Mutating a minibinder against a formylmethanofuran dehydrogenase subunit E domain-containing protein

The surface covered by the binder was a stretch of beta strands and their adjoining loops, where hydrophobic side chains lay among polar and charged ones. It belonged to an archaeal formylmethanofuran dehydrogenase subunit E domain-containing protein, and the binder was a three-helix protein of 65 residues. Nothing was measured experimentally; all structures and binding effects were computational predictions.

Target sequence: MSVKMKSIDINELNIDELIEKGIAFHGHLGPFLVVGIKMGIIALKELNSSGYSDMSVLVETGTTPPISCLTDGIQVSTGCTLGKGNIKVITNKKPKAVFTREGKTLAIELKSEILRKIQKSGAVEESAGRIAKMTDEELFNAKVIFNSKREEEGE

Starting binder sequence: GYNASKDLLETIMALVEHYMKDNPDNKEAKKYYKQAKKLKKKDKDGEYMDEIFDLLRKVLDFAYP

A model of the two together, with the target as the first chain:
Amino acid sequence: MSVKMKSIDINELNIDELIEKGIAFHGHLGPFLVVGIKMGIIALKELNSSGYSDMSVLVETGTTPPISCLTDGIQVSTGCTLGKGNIKVITNKKPKAVFTREGKTLAIELKSEILRKIQKSGAVEESAGRIAKMTDEELFNAKVIFNSKREEEGE
Amino acid sequence: GYNASKDLLETIMALVEHYMKDNPDNKEAKKYYKQAKKLKKKDKDGEYMDEIFDLLRKVLDFAYP
């Protein structure tokens, strides 16, 4: 008997609501929580994913805060969770995650200049607010690194 | 529906196959491909998901740094 999973509607995503959900889950507001939430939003849209069980995530932060906190943000925005087994964290000390769905592999990494600004900031909630207002292009290097269905895309 | 573990394994196999087009005699790539095929036969409902992610990491580090 299969479980009927919820579906995320990418046209109804609201970052303020996701941040509030993230604070409730994570315990506080921090810049890496917001980074992870935004990474997940990008991935849902780029992979046309309904979330929850409908993609896989490899997070390269390790488990040492504060950078590892983006893992919680990804879980909140995408519904991919440790308990469902479709997200894994490995120790590579990079603010980076790799998302895969239906043969498409998307890598998203926080830009080094943004990482340095966060690390130099002493005002954690102010930093989170700044990250929330920045564009994806300002924050991330995002790239589809492989798509096994390239013939269907006109190659 | 969507089967994340099988999809990820098929993606890993495709990544390695693409690498081998330019590197047809590479022994490490052939090893990763065999590992992915074995996991695909063994995995029913994602019980090997940890091993699958580990293989994805190794393939990405090796072929797509």

In the starting model, binder Y2 lay against the target loops carrying S53 to M55 and R101 to E102. Along helix 1, binder D7 hydrogen-bonded to the backbone of target E102 and G103, L8 touched target T100, and A14, L15 and H18 gathered around target F146. From helix 3, binder F53 covered target S56 to L58 and N86 to K88, while D50 formed a salt bridge with target K88. A script chose the mutations, all in the binder. Each variant was compared with the best design so far, called the reference.

The first variant carried Y2->A and T11->V, and the target was predicted to find it a looser partner. Alanine kept no steady hold on the loops that the tyrosine ring had covered, and binder D7 lost its hydrogen bond to the backbone of target E102. Position 11 only grazed the target as either threonine or valine. The missing ring seemed the likelier cause, although the mutations were not separated.

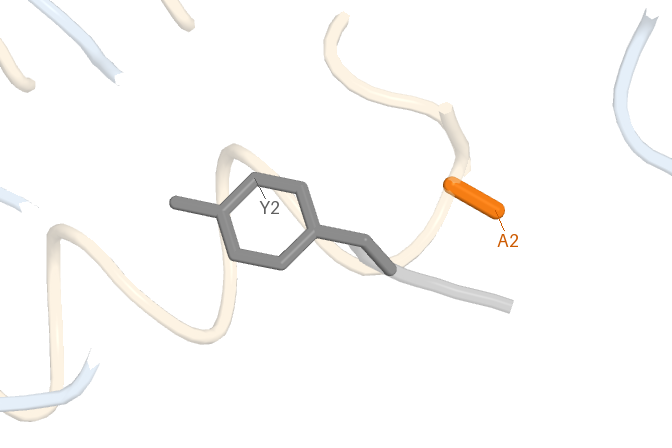
Y2->A with the old binder overlaid on the new pose, the old side chain gray and the new one orange; target residues are blue in close-ups, but none lay near enough here. Dashes in these pictures mark polar contacts in a single prediction; the text follows the consensus of the predictions, so the two can differ.

Following A14->N and F53->I, the complex showed severely impaired binding in the prediction. The reference had placed binder A14 on target F146 and the F53 ring across the strands bearing target L58 and K88. The variant could not be positioned reliably, so there were no new contacts from which to apportion the damage.

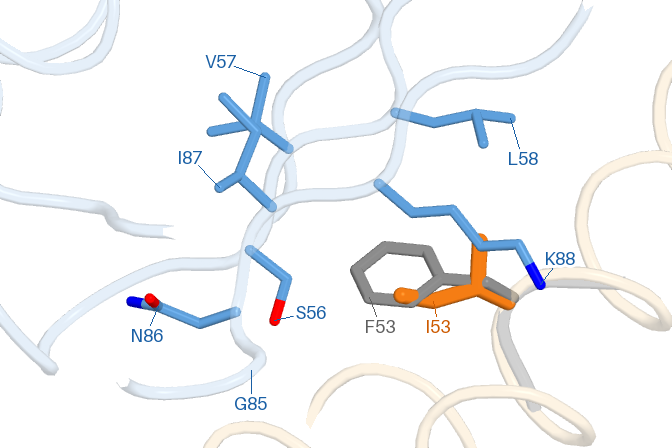
F53->I beside target S56 to L58 and G85 to K88.

Summary for D7->E with F53->H: a predicted setback. The longer glutamate gave up the backbone hydrogen bonds to target E102 and G103 and brought its negative charge close to that of E102. Histidine, smaller and more polar than phenylalanine, still touched target N86 and K88 but left S56 to L58 and I87. Either change could have outweighed the packing gained elsewhere, such as binder L8 on target S56.

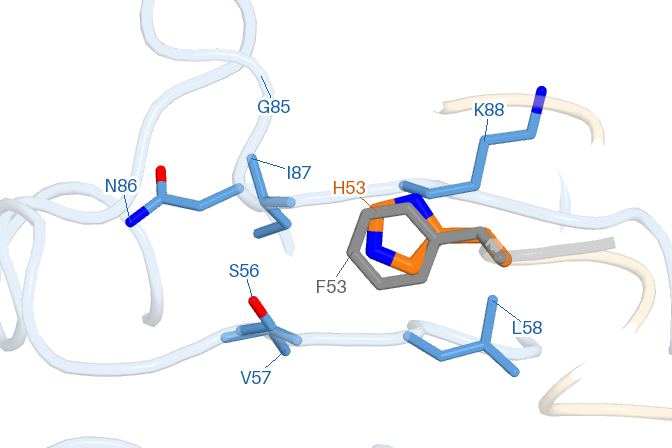
F53->H with target S56 to L58 and G85 to K88.

Due to Y2->L, T11->I and L56->Q, the modelled interaction was badly undermined, and no dependable binding arrangement emerged. The mutations removed the ring lying against the target loops, enlarged a side chain near target T100, and put a polar amide where leucine had met target L58. Each was a plausible liability, but none was isolated.

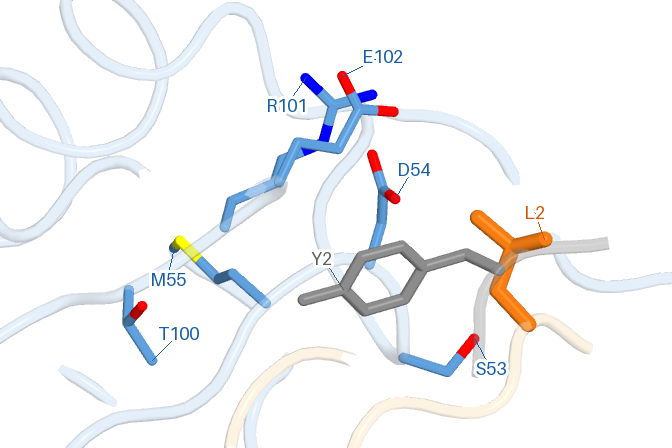
Y2->L beside target S53 to M55 and T100 to E102.

With H18->I and F53->T engineered into the binder, the target was expected to find it a far looser partner. Binder H18 had rested on target F146, and threonine offered much less hydrophobic surface than the ring at position 53. Both patches may have suffered, but the variant's placement was too uncertain to tell.

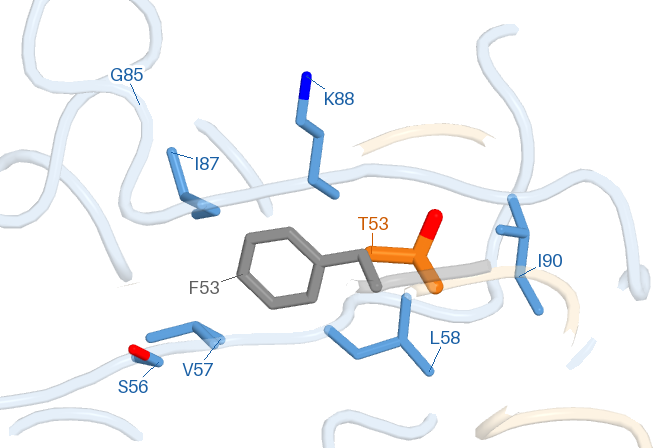
F53->T near target S56 to L58, I87, K88 and I90.

Following L15->I, the complex showed improved predicted binding, and this variant became the reference. Isoleucine sat against target F146 just as leucine had. The differences appeared elsewhere: binder T11 settled onto target T100 and G103, and binder Y64 reached target F146, while binder L56 left target L58. Branching closer to the backbone may have adjusted how the helices sat while preserving a hydrophobic partner for the target's ring.

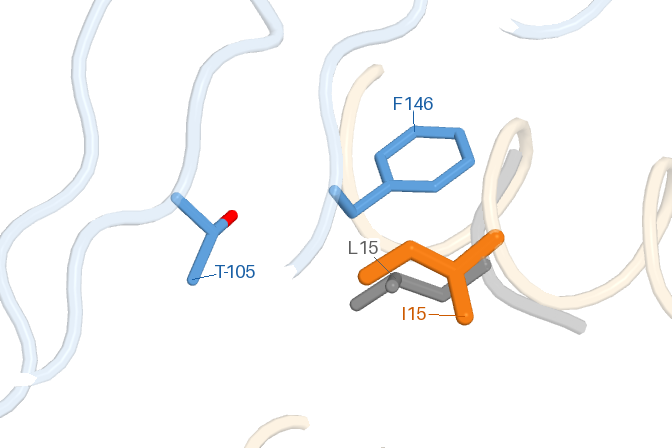
L15->I with target T105 and F146.

For A4->L, the computed result was a setback. Alanine had only brushed the target, whereas leucine pressed against target M55, S56 and N86. However, binder D54 lost a salt bridge to target K88, and binder Y64 traded its packing on target F146 for a hydrogen bond to the backbone of target I145. The extra bulk may have gained local contact at the expense of the wider fit.

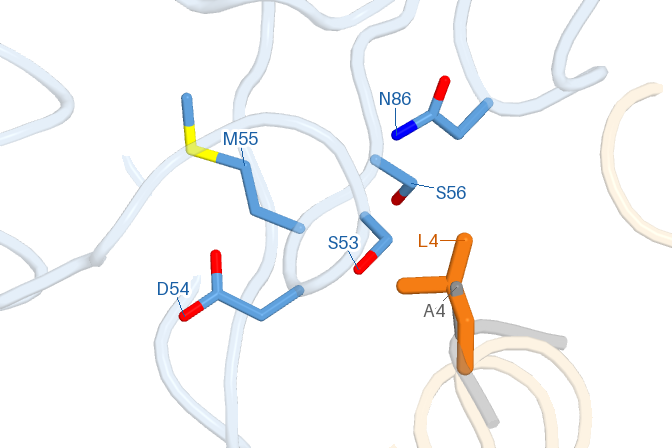
A4->L with target S53 to S56 and N86.

Due to F53->M, the predicted interaction was undermined. Methionine still reached target S56, L58, I87 and K88, but not V57 or N86. Target K88 also lost a backbone hydrogen bond with binder D50 and its salt bridge with binder D54. This single mutation suggested that hydrophobicity alone was insufficient, and that the broad, rigid ring helped keep neighbouring polar contacts aligned.

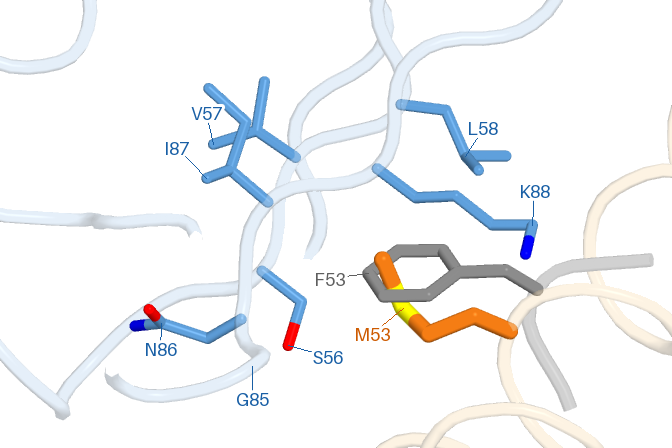
F53->M against target S56 to L58 and G85 to K88.

Once Y2->F and A4->P were introduced, the target was predicted to find the binder a tighter partner, and both were carried forward. In the reference, tyrosine had covered only target S53 and D54; phenylalanine, lacking the hydroxyl, also reached M55 and R101. Proline met target N86, binder D7 gained packing on target R101, and binder R57 on target E60. Proline often suits the start of a helix and may have steadied this end, but the credit belonged to the pair.

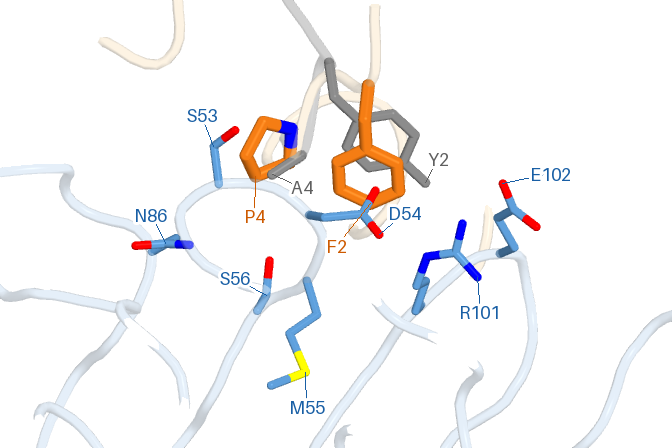
Y2->F and A4->P with target S53 to S56, N86, R101 and E102.

Following T11->E and F53->S, computed binding was greatly impaired, and the binder had no trustworthy position on the target. Serine was presumably too small and polar to cover the strands as phenylalanine had. Glutamate may have added a cost by placing a charge where threonine had fitted against target T100 and G103.

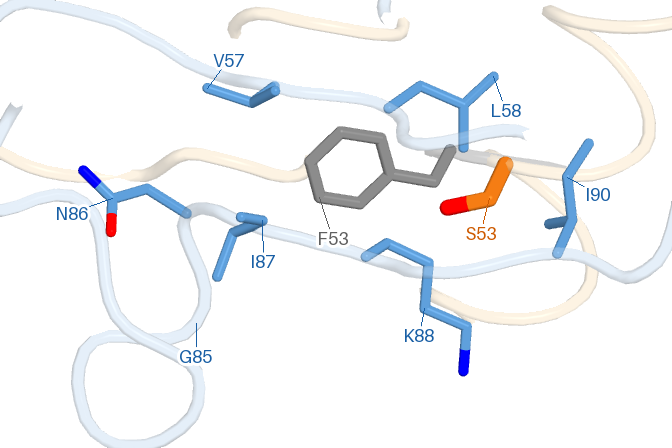
F53->S near target V57, L58, G85 to K88 and I90.

Summary for E10->K: a roughly neutral change in the prediction, and the reference was kept. Neither side chain made lasting contact with the target, which probably explained why even a charge reversal mattered so little.

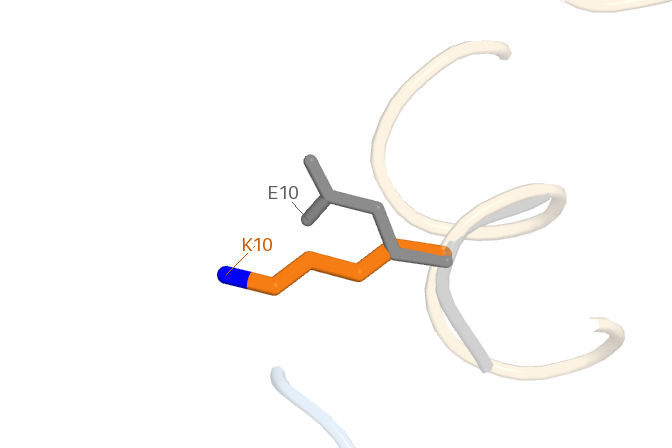
E10->K, with no target residue close enough to be drawn.

With A14->E, the modelled interaction was essentially undisturbed, and the mutation was not adopted. Glutamate kept the contact with target F146 and added a hydrogen bond to target S148, but binder H18 lost its hydrogen bond to target E151. The gain and the loss appeared to cancel.

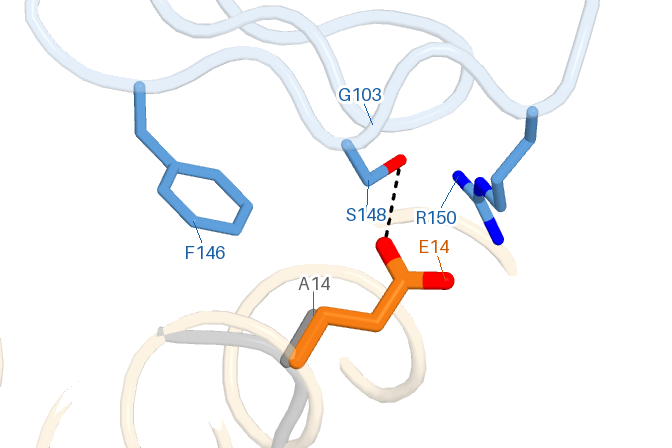
A14->E with target G103, F146, S148 and R150.

When A29->G and F62->I were built in, the target was expected to find the binder a much looser partner. Neither position held a steady target contact before or after, yet the binder shifted. Its L8 moved onto target S56 and V57 and its I12 onto target L58, while its F2 left target S53 and its D7 lost both packing on target R101 and the hydrogen bond to target E102. Glycine tends to destabilize helices, and replacing a phenylalanine can disturb internal packing, so the effect may have come through the binder's own fold.

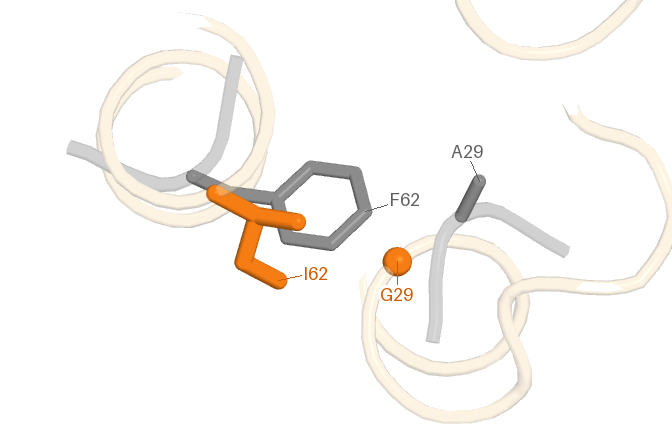
A29->G and F62->I with the old binder overlaid on the new pose and no target residue within drawing range.

Following Y33->L, R57->A and Y64->H, the complex showed improved binding in the calculation, and all three entered the reference. Position 33 stayed off the interface, and histidine gave up the tyrosine's contact with target F146. Arginine had lain across target L58, E60 and I90, forming a salt bridge with E60 but sitting near the like charge of target K96; alanine merely skimmed L58 and I90. Binder F2 gained contact with target E102 and binder L8 with target S56, while binder P4 left target N86. Relief of repulsion may have helped, but the contacts did not fully explain the gain or assign it to one mutation.

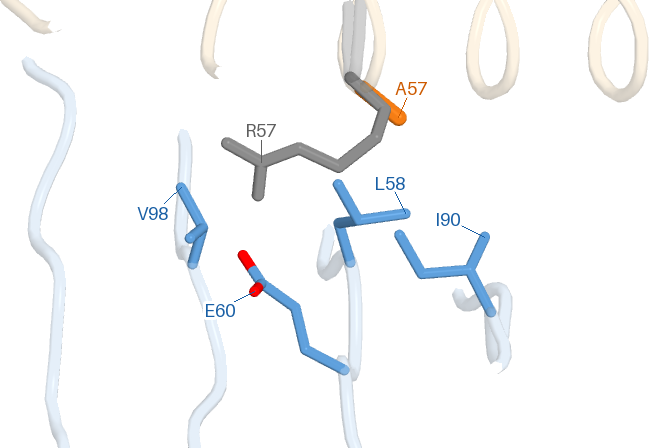
R57->A with target L58, E60, I90 and V98.

F53->I on its own amounted to a large predicted setback. The ring's broad packing across the target strands gave way to a complex that could not be modelled with confidence. Isoleucine is hydrophobic, but its short, branched shape probably could not span that surface. This mutation could have accounted for the earlier result with A14->N, although the reference had since changed.

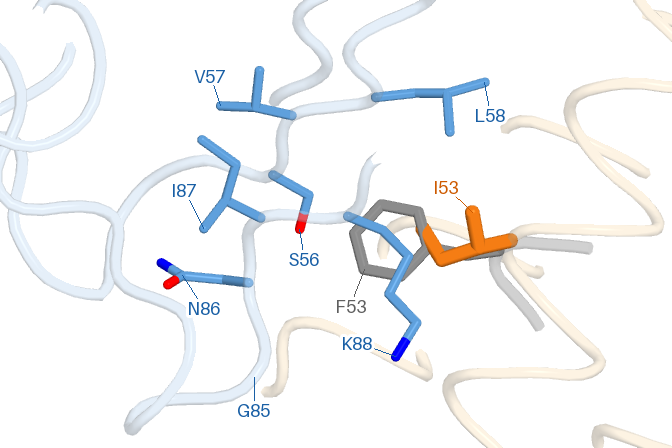
F53->I among target S56 to L58 and G85 to K88.

Due to T11->Y and P65->M, the computed interaction was severely undermined, leaving no reliable bound structure. Binder T11 had rested on target T100, and the terminal P65 on target I145 and F146. Tyrosine may have been too large for the first site, or flexible methionine a poor substitute for proline at the second.

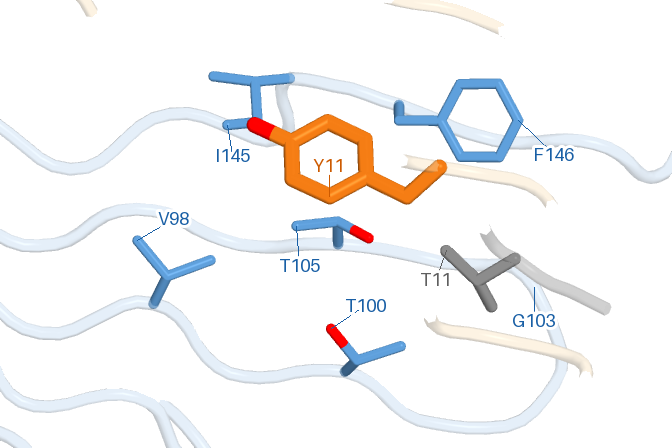
T11->Y near target V98, T100, G103, T105, I145 and F146.

Given D45->T and F53->Q, the target was predicted to find the binder a looser partner. Position 45 lost only a faint contact with target M1. Glutamine hydrogen-bonded to the backbone of target V57 but retained packing only on target K88, while binder F2 left target S53 and binder L56 left target L58. The new hydrogen bond apparently did not repay the lost ring, though D45->T could also have contributed.

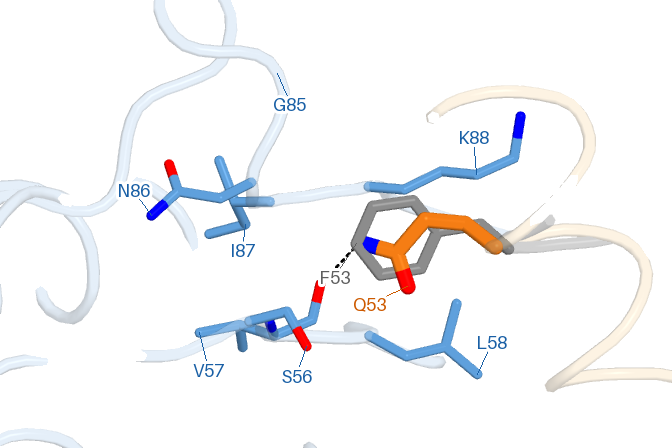
F53->Q with target S56 to L58 and G85 to K88.

The best design overall carried Y2->F, A4->P, L15->I, Y33->L, R57->A and Y64->H. It was predicted to bind far better than the starting binder, and its interface was modelled with confidence.

Final binder sequence: GFNPSKDLLETIMAIVEHYMKDNPDNKEAKKYLKQAKKLKKKDKDGEYMDEIFDLLAKVLDFAHP

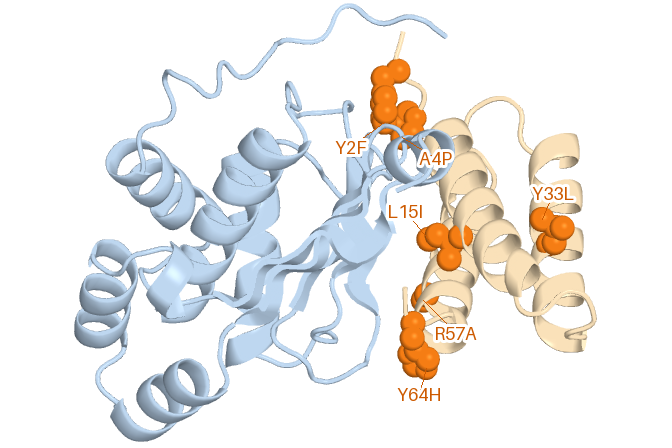
The whole final complex, with the target pale blue, the binder pale orange and the side chains that differ from the start as orange spheres.

Above all, the predictions favored phenylalanine at binder position 53, spread over target S56 to L58 and N86 to K88. Variants with methionine, histidine or glutamine there fared worse, and those with isoleucine, threonine or serine far worse, although only methionine and isoleucine were tested alone. Around that ring, the favored design paired its acidic D50 and D54 with target K88, and set its hydrophobic L56 and L60 on target L58 and V98.

At the target loops, the models favored an aromatic ring at binder position 2, best as phenylalanine together with proline at 4. The best design also kept D7 bonded to the backbone of target E102, and L8 and the small T11 against target T100. Around target F146, the predictions preferred isoleucine at binder position 15, accompanied by A14, H18 and P65, and tolerated glutamate at 14. Position 10 accepted either charge, and alanine at 57 was favored in company with L33 and H64. The predictions argued against replacing binder F53 or putting leucine at 4 and, less certainly because the mutations came in groups, against removing the ring at 2, adding bulk or charge at 11, and altering binder A29 and F62, which may support the fold from outside the interface.